Mutating a minibinder against the endonuclease RuvC

The target was the crossover junction endodeoxyribonuclease RuvC, or possibly one domain of it, from an unclassified member of Candidatus Omnitrophota. RuvC enzymes cut Holliday junctions during DNA recombination. The binding site lay along an exposed strand edge and the helix beside it, and the starting design was a minibinder of 76 residues.

Target sequence: MGVDPGLNATGYGLLEIGSGRLRLVAAGDIRPPRHEPLEERLGIIRDALSDLIVRHHPDTVVLEKLFTHHAHVTTAALMGHARGAACLAARDHGLPLAEYPPTQVKKSLTGRGHATKDQVARMVGQRLGVPGADWSADASDALALAIVHAHTASQNRRLPVGVVR

Starting design: GPLAEAAAEFRRRAADPGELFVELVVRDPRSGIRFTFIKFPDGQVVLQFEKNGLRVNFYSDDPEDVIAYALAVAAD

The two are predicted to dock like this:
């Protein structure tokens, strides 16, 4: 399950690999009410991610690796809070975390280390066979994480057992 | 109830090869959840709903999967 953390909106994307193909299972976002206190908003994010894990049984939670050039400490802190909720949801279900740098995700998907949200959304839709999907940017970014992880995990599964050397 | 009736209608229309695009919206009065059932021309089916701030798009090739998901969510 790819997760794009944000206190106002957390994107998620769920894929499966069948017959060497990626299949879209679920995607969307989590939007806690802004009037709720921080601890309640984090609870909503954690509970929603837990519900998705229980329903869909992903084997991994996938995050973007934190490399920040933020001019705003507050924005970085709010993302860190939502990211923590995602980590706790993964821990509660015994799921491993996988992390990918943002430049690796964009380069793997578009061939460039810099891509607009619209370019990411189009390539995600094309890669998954659902062109013109009307996902939020947060959902598209979460799906991009899931695609990169599924590709990496698929390559590792192609190695024969005991042929490390 | 209204959700069960909408699910039956979606099952019927999704199975009809003459219907290339299907969209059914129903509000389940017991849960208060608004469910959207969609069939696309390629046979992909989608369930959309929102509950407690979680917005879901669930994708399948089988109309029964989206019907079962909606019924399970509504029974929660």
């Amino acid at each position: 399950m790819g997760v794009d953390p944000g206190l106002n909106a957390t994107g998620y994307g769920l894929l499966e690999i069948g017959s060497g193909r990626l299949r879209l299972v679920a995607a969307g976002d989590i939007r806690p009410p802004r009037h709720e206190p921080l601890e309640e908003r984090l609870g909503i994010i954690r509970d929603a991610l837990s519900d998705l894990i229980v329903r869909h049984h992903p084997d991994t939670v996938v995050l973007e690796k934190l490399f920040t050039h933020h001019a705003h400490v507050t924005t970085a802190a709010l993302m860190g809070h939502a990211r923590g909720a995602a980590c706790l949801a993964a821990r509660d279900h015994g799921l491993p975390l996988a992390e990918y740098p943002p430049t690796q995700v964009k380069k793997s998907l578009t061939g460039r280390g810099h891509a607009t949200k619209d370019q990411v959304a189009r390539m995600v839709g094309q890669r998954l066979g659902v062109p013109g999907a009307d996902w939020s940017a947060d959902a598209s970014d979460a799906l991009a994480l899931a695609i990169v992880h599924a590709h990496t995990a698929s390559q590792n599964r192609r190695l024969p057992v005991g042929v490390v050397r | 109830g209204p959700l069960a009736e909408a699910a039956a209608e979606f099952r019927r229309r999704a199975a009809d090869p003459g219907e290339l695009f299907v969209e059914l919206v129903v509000r389940d009065p017991r849960s208060g959840i608004r469910f959207t059932f969609i069939k696309f021309p390629d046979g992909q089916v989608v369930l959309q709903f929102e509950k407690n701030g979680l917005r879901v798009n669930f994708y399948s090739d089988d109309p029964e999967d989206v019907i079962a998901y909606a019924l399970a969510v509504a029974a929660d």

All structures and binding effects described here came from computation, not from measurement.

In the starting model, the binder's fourth strand and the loop before it paired with the target's strand edge, with backbone hydrogen bonds joining binder G53, R55, N57 and Y59 to target R31, D29, A27 and V25, respectively. Binder L54 and F58 reached toward the target's helix, as did Y69 from the binder's second helix. Both chains had an arginine at position 55. All mutations were in the binder, and each mutant was made from the running best and compared with it.

1. F58Y+Y69E gave a large predicted loss. Binder F58 had rested against target V25 and H56, and binder Y69 against target R55 and H56, but the mutant could not be placed reliably on the target. Adding a hydroxyl to one ring and replacing the other with a carboxylate may have spoiled this aromatic patch, although neither mutation could be blamed alone. The starting design remained the running best.

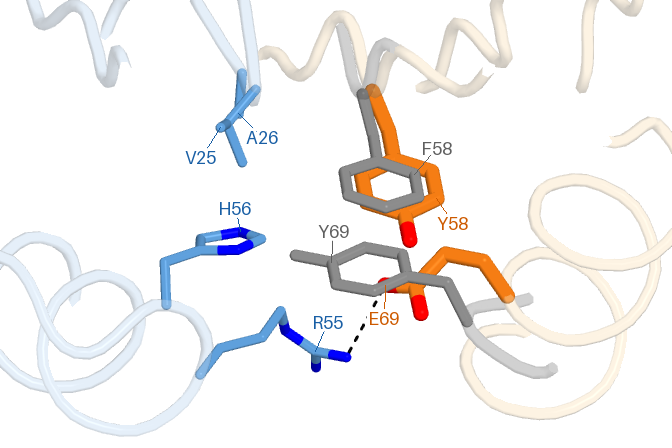
F58Y+Y69E is shown with old side chains in gray, new ones in orange, and target V25, A26, R55 and H56 in blue. Here and below, any dashes link polar atoms that lie close in one sampled model; the text goes by what most predictions agree on, which may be fewer bonds.

2. R55S also brought a large predicted loss and was dropped. Binder R55 had formed a salt bridge with target D29 and lain against target R31 despite their like charges, while its backbone bonded to target Y12 and D29. With serine, no dependable binding arrangement emerged. Since serine can make the same backbone bonds, the loss probably reflected the missing charge or length of arginine.

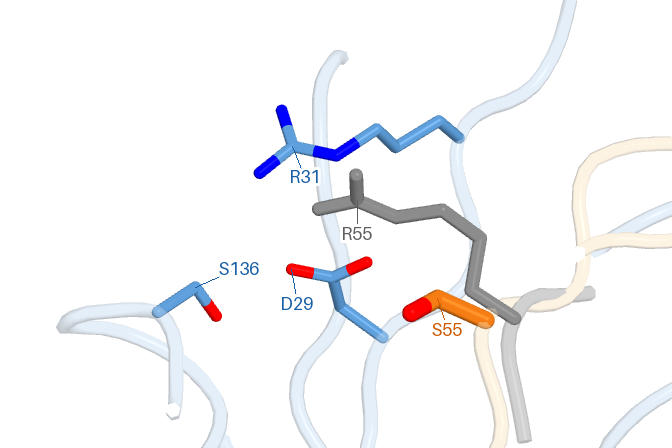
Binder R55S is shown with target D29, R31 and S136.

3. D42N produced a predicted gain. This binder loop position had no lasting contact with the target as either aspartate or asparagine. The mutation removed a negative charge with little change in shape, but the contacts did not explain the benefit. The mutant became the running best.

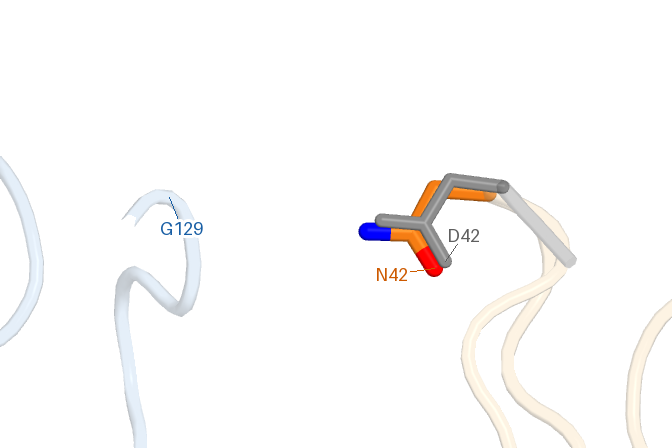
D42N is shown with target G129.

4. N57D left predicted binding about the same and was not kept. Aspartate preserved the backbone pairing with target A27 but lacked the amide that had donated a further hydrogen bond to that residue's backbone. Binder R55 also lost its salt bridge to target D29 and its contact with target R31. Relief of the repulsion between these arginines may have offset the missing bonds.

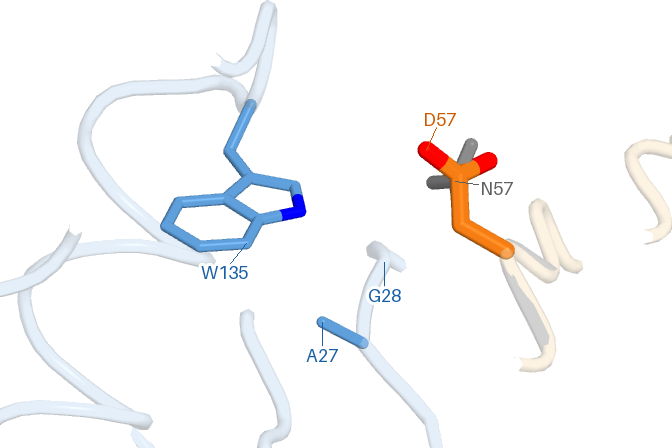
N57D is shown with target A27, G28 and W135.

5. L54I+F58M led to a large predicted loss and was discarded. Binder L54 had nestled among target Y12, A48 and L52, and binder F58 had covered target V25 and H56. The mutant's position on the target was too uncertain to assign contacts. Isoleucine branches closer to the backbone than leucine, and methionine lacks a flat ring, so either could have impaired the fit while remaining hydrophobic.

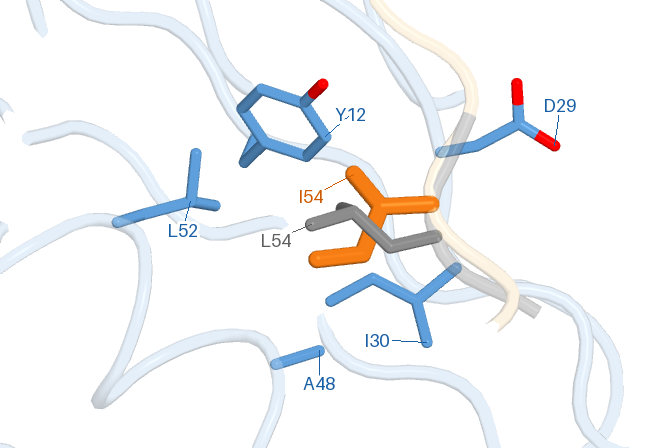
L54I is shown with target Y12, D29, I30, A48 and L52.

6. F58R on its own gave a predicted loss. Arginine still lay against target V25, but it gave up the ring's contact with target H56 and brought a positive charge near target R23. Poorer packing and repulsion were both plausible costs in this design, and F58 stayed.

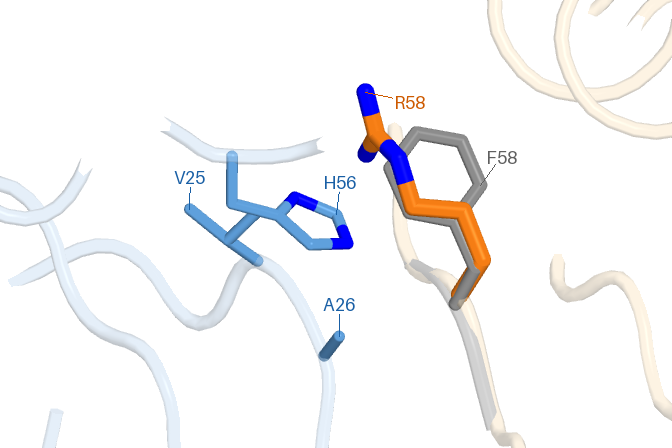
F58R is shown with target V25, A26 and H56.

7. Q44T+F49Y, both in the binder's third strand, yielded a predicted gain. Binder Q44 had grazed target V130, whereas T44 grazed target P131. Binder F49 had made no persistent contact, whereas Y49 just reached target R55. Elsewhere, binder Y59 gained packing against target V130, and binder D76 came near the like charge of target D51. Small adjustments around the rim may have helped, but neither mutation could be credited separately. Both were carried forward.

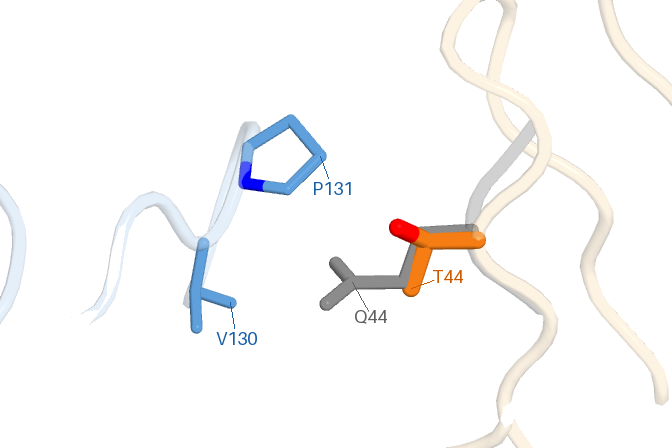
Q44T is shown with target V130 and P131.

8. A72S made no appreciable difference to predicted binding. Alanine in the binder's second helix had only brushed target R55, and serine formed a hydrogen bond to it. Such a bond may do little more than replace bonds to water. The running best kept A72.

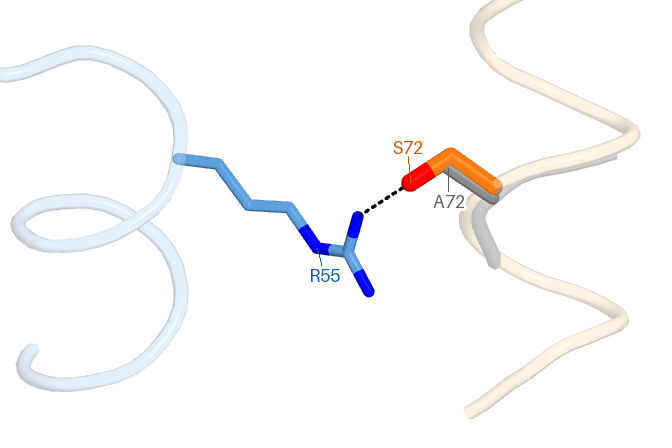
A72S is shown with target R55.

9. G1S+G53Y resulted in a predicted gain. Binder position 1 made no stable contact before or after. At binder position 53, tyrosine retained the backbone bond to target R31 and added packing against target P33 and I44, nonpolar surfaces that glycine had no side chain to reach. This made G53Y the likelier cause, although it was not tested alone. Both mutations entered the running best.

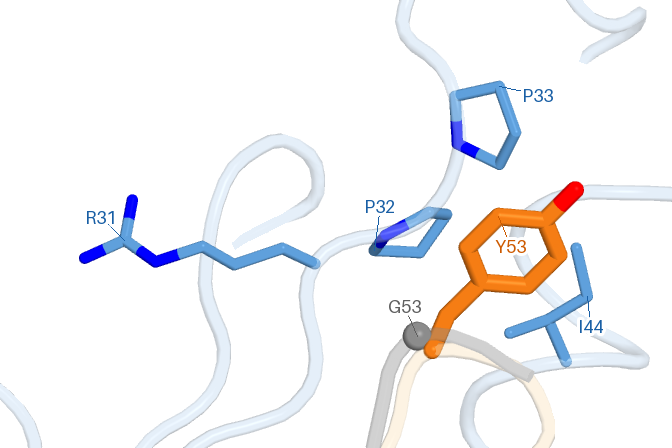
G53Y is shown with target R31, P32, P33 and I44.

10. Y49W+Y59N came out as a predicted loss and was set aside. Tryptophan lay more fully against target R55 than binder Y49 had. Binder N59 kept the contact with target L24 and the backbone bond to target V25, but lost tyrosine's packing on V25 and its hydrogen bond to target W135. Binder F40 also left target P131, and binder N57 lost its side-chain bond to target A27. These costs apparently outweighed both the new packing and the separation of binder K51 from the like-charged target R55.

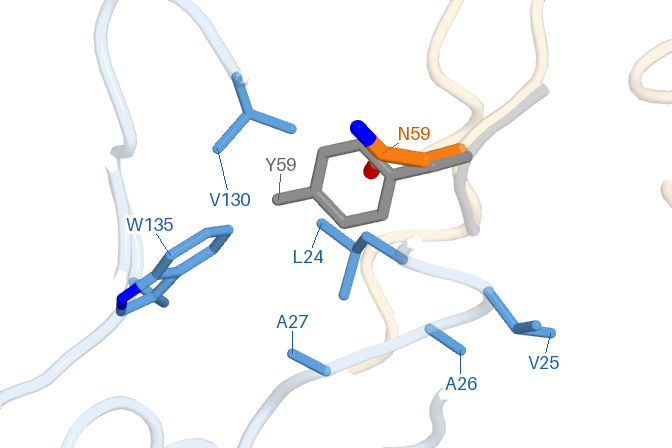
Y59N is shown with target L24, V25, A26, A27, V130 and W135.

11. F58R+Y69L gave a predicted loss and was not retained. In the running best, binder F58 and Y69 both lay against target H56, and Y69 now hydrogen-bonded to it as well. In the mutant, binder R58 packed only against target V25, and binder L69 merely skimmed target R55. Leaving the histidine without either aromatic partner was a likely cause.

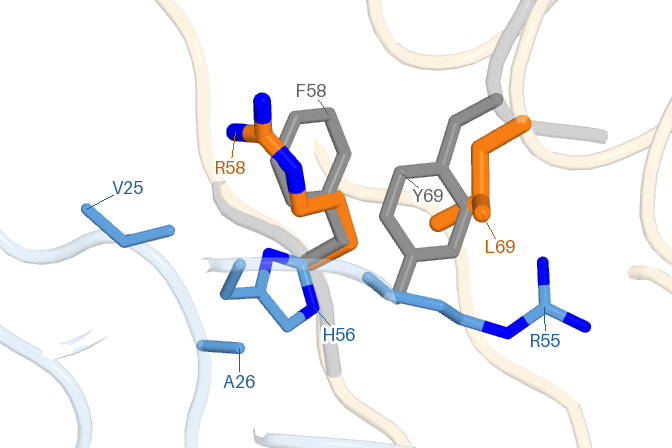
F58R+Y69L is shown with target V25, A26, R55 and H56.

12. With A15G+F58R, predicted binding was essentially unchanged, and the running best stood. Position 15, in the binder's first helix, had no regular target contact in either form. Binder R58 kept target V25, lost target H56 and approached target R23, just as in mutant 6, so the contacts did not explain the different outcome. Either A15G or the mutations adopted since then may have compensated.

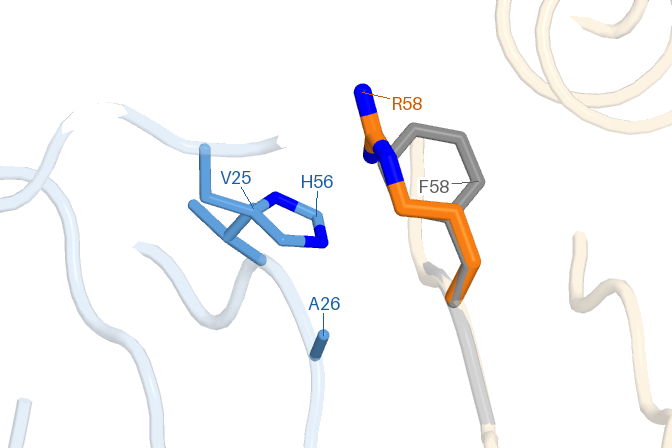
F58R is shown beside target V25, A26 and H56.

13. F58I+V73D produced a predicted loss, and neither mutation was kept. Binder D73 turned a glancing contact with target R55 into packing and a salt bridge, and binder R55 regained its packing against target R31. Binder I58, however, only grazed target V25, A26 and H56. The new ion pair apparently could not make up for the ring's closer fit, though aspartate may also have been less favorable within the binder's helix.

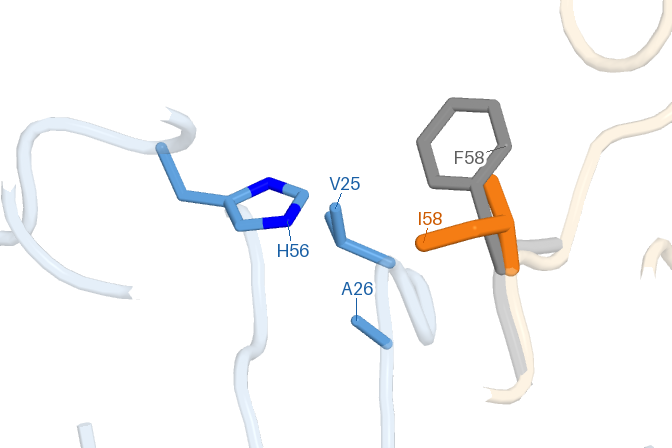
F58I is shown with target V25, A26 and H56.

14. L54I+Y59D caused a large predicted loss and was discarded. Binder I54 still touched target Y12 and A48 but exchanged target L52 for I30. Binder D59 kept its strand pairing and gained a backbone hydrogen bond to target R23, while losing the packing on target V25 and the bond to target W135. Elsewhere, binder F40 lost target P131, binder Y69 gained target R55, and like-charge approaches by binder K51 and D76 disappeared. Poorer side-chain fit at either mutated position could have been responsible.

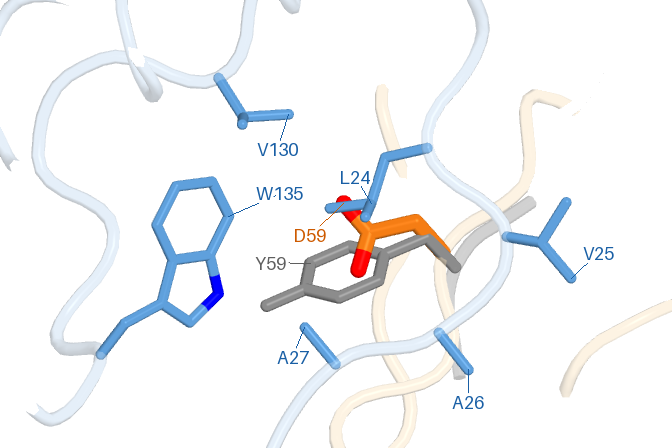
Y59D is shown with target L24, V25, A26, A27, V130 and W135.

15. For Y53L+Y59L the predicted loss was large, and both tyrosines stayed. Binder L53 reproduced the contacts with target R31, P33 and I44. Binder L59 kept its strand pairing and added a backbone bond to target R23, but it neither packed on target V25 nor bonded to target W135. The contacts therefore pointed to position 59, where hydrophobicity alone seemed insufficient, although a cost from Y53L could not be excluded.

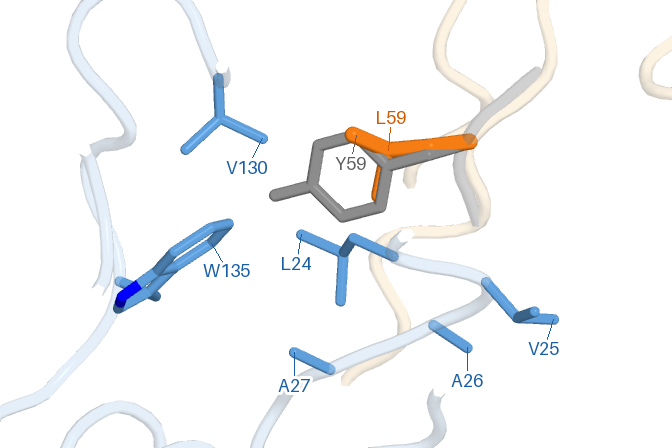
Y59L is shown with target L24, V25, A26, A27, V130 and W135.

16. F58I+Y59V gave a predicted loss and was dropped. Binder I58 again made only light contact with target V25, A26 and H56. Binder V59 held on to target L24 and the strand pairing, but lost the packing on target V25 and the bond to target W135. The short, branched side chains probably covered this surface less well than the rings, even though binder R55 gained packing against target R31.

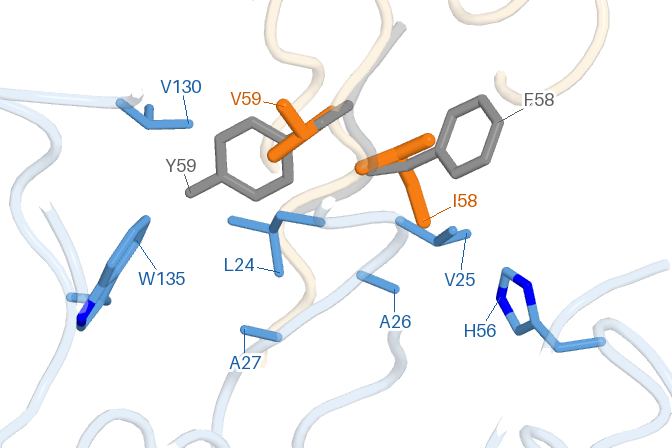
F58I+Y59V is shown with target residues including L24, V25, H56 and W135.

17. A72S, made this time on the newer running best, was again neutral for predicted binding and was not adopted. Serine once more replaced a faint contact with target R55 by a hydrogen bond. The repeat supported the inference that this bond brought little net benefit.

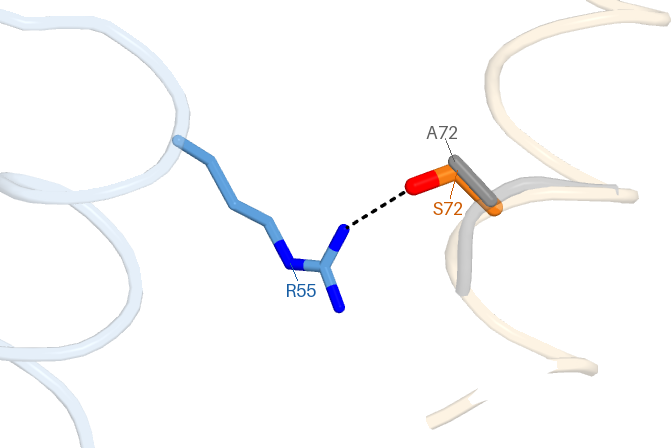
A72S is shown beside target R55.

18. R34E brought neither a predicted gain nor a loss. Neither side chain at this position in the binder's second strand engaged the target consistently, which probably explained why reversing the charge was tolerated. Binder Y69 picked up packing against target R55 without evident benefit, and the running best was unchanged.

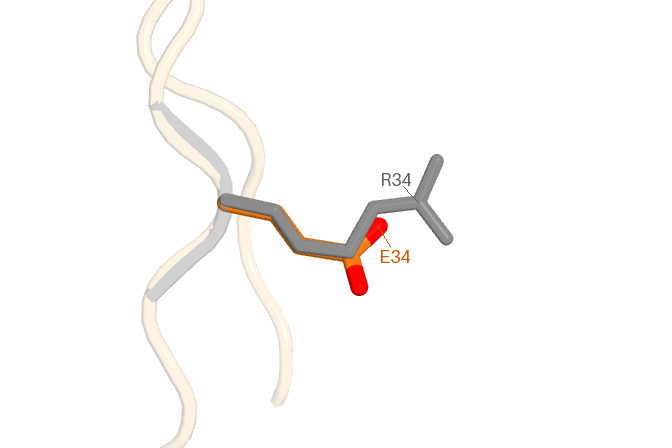
R34E is shown with no target residue near enough to be drawn.

The best design overall was mutant 9, which carried G1S+D42N+Q44T+F49Y+G53Y. It showed a large predicted gain over the starting design, and its interface was modelled with confidence.

Final design: SPLAEAAAEFRRRAADPGELFVELVVRDPRSGIRFTFIKFPNGTVVLQYEKNYLRVNFYSDDPEDVIAYALAVAAD

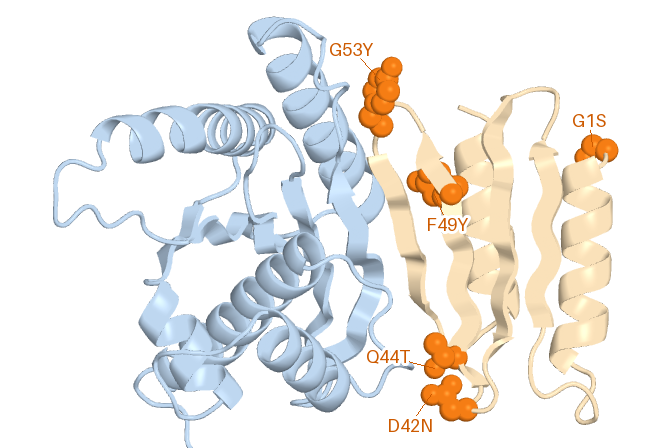
The final complex is shown with the target in pale blue, the binder in pale orange, and side chains that differ from the start as orange spheres.

Against this target, the predictions favored a binder strand paired with the edge from target V25 to R31 and furnished with closely fitting side chains. On the binder, these were leucine at 54 against target Y12, A48 and L52, arginine at 55 opposite target D29, and tyrosine at 59 to cover target L24 and V25 and bond to W135. They also favored the aromatic pair F58 and Y69 around target H56, although arginine at 58 was tolerated in one combination. The evidence for binder positions 54, 59 and 69 came only from double mutants.

Around this core, the predictions favored designs with tyrosine at binder position 53 reaching target P33 and I44, the pair T44 and Y49 near target P131 and R55, and, for reasons the contacts left open, asparagine at 42. Extra polar bonds to target R55 from binder positions 72 or 73 appeared in no improved mutant. The changes to avoid were shortening binder R55 to serine and combinations that replaced L54 or the rings at 59 and 69, even with other hydrophobic residues.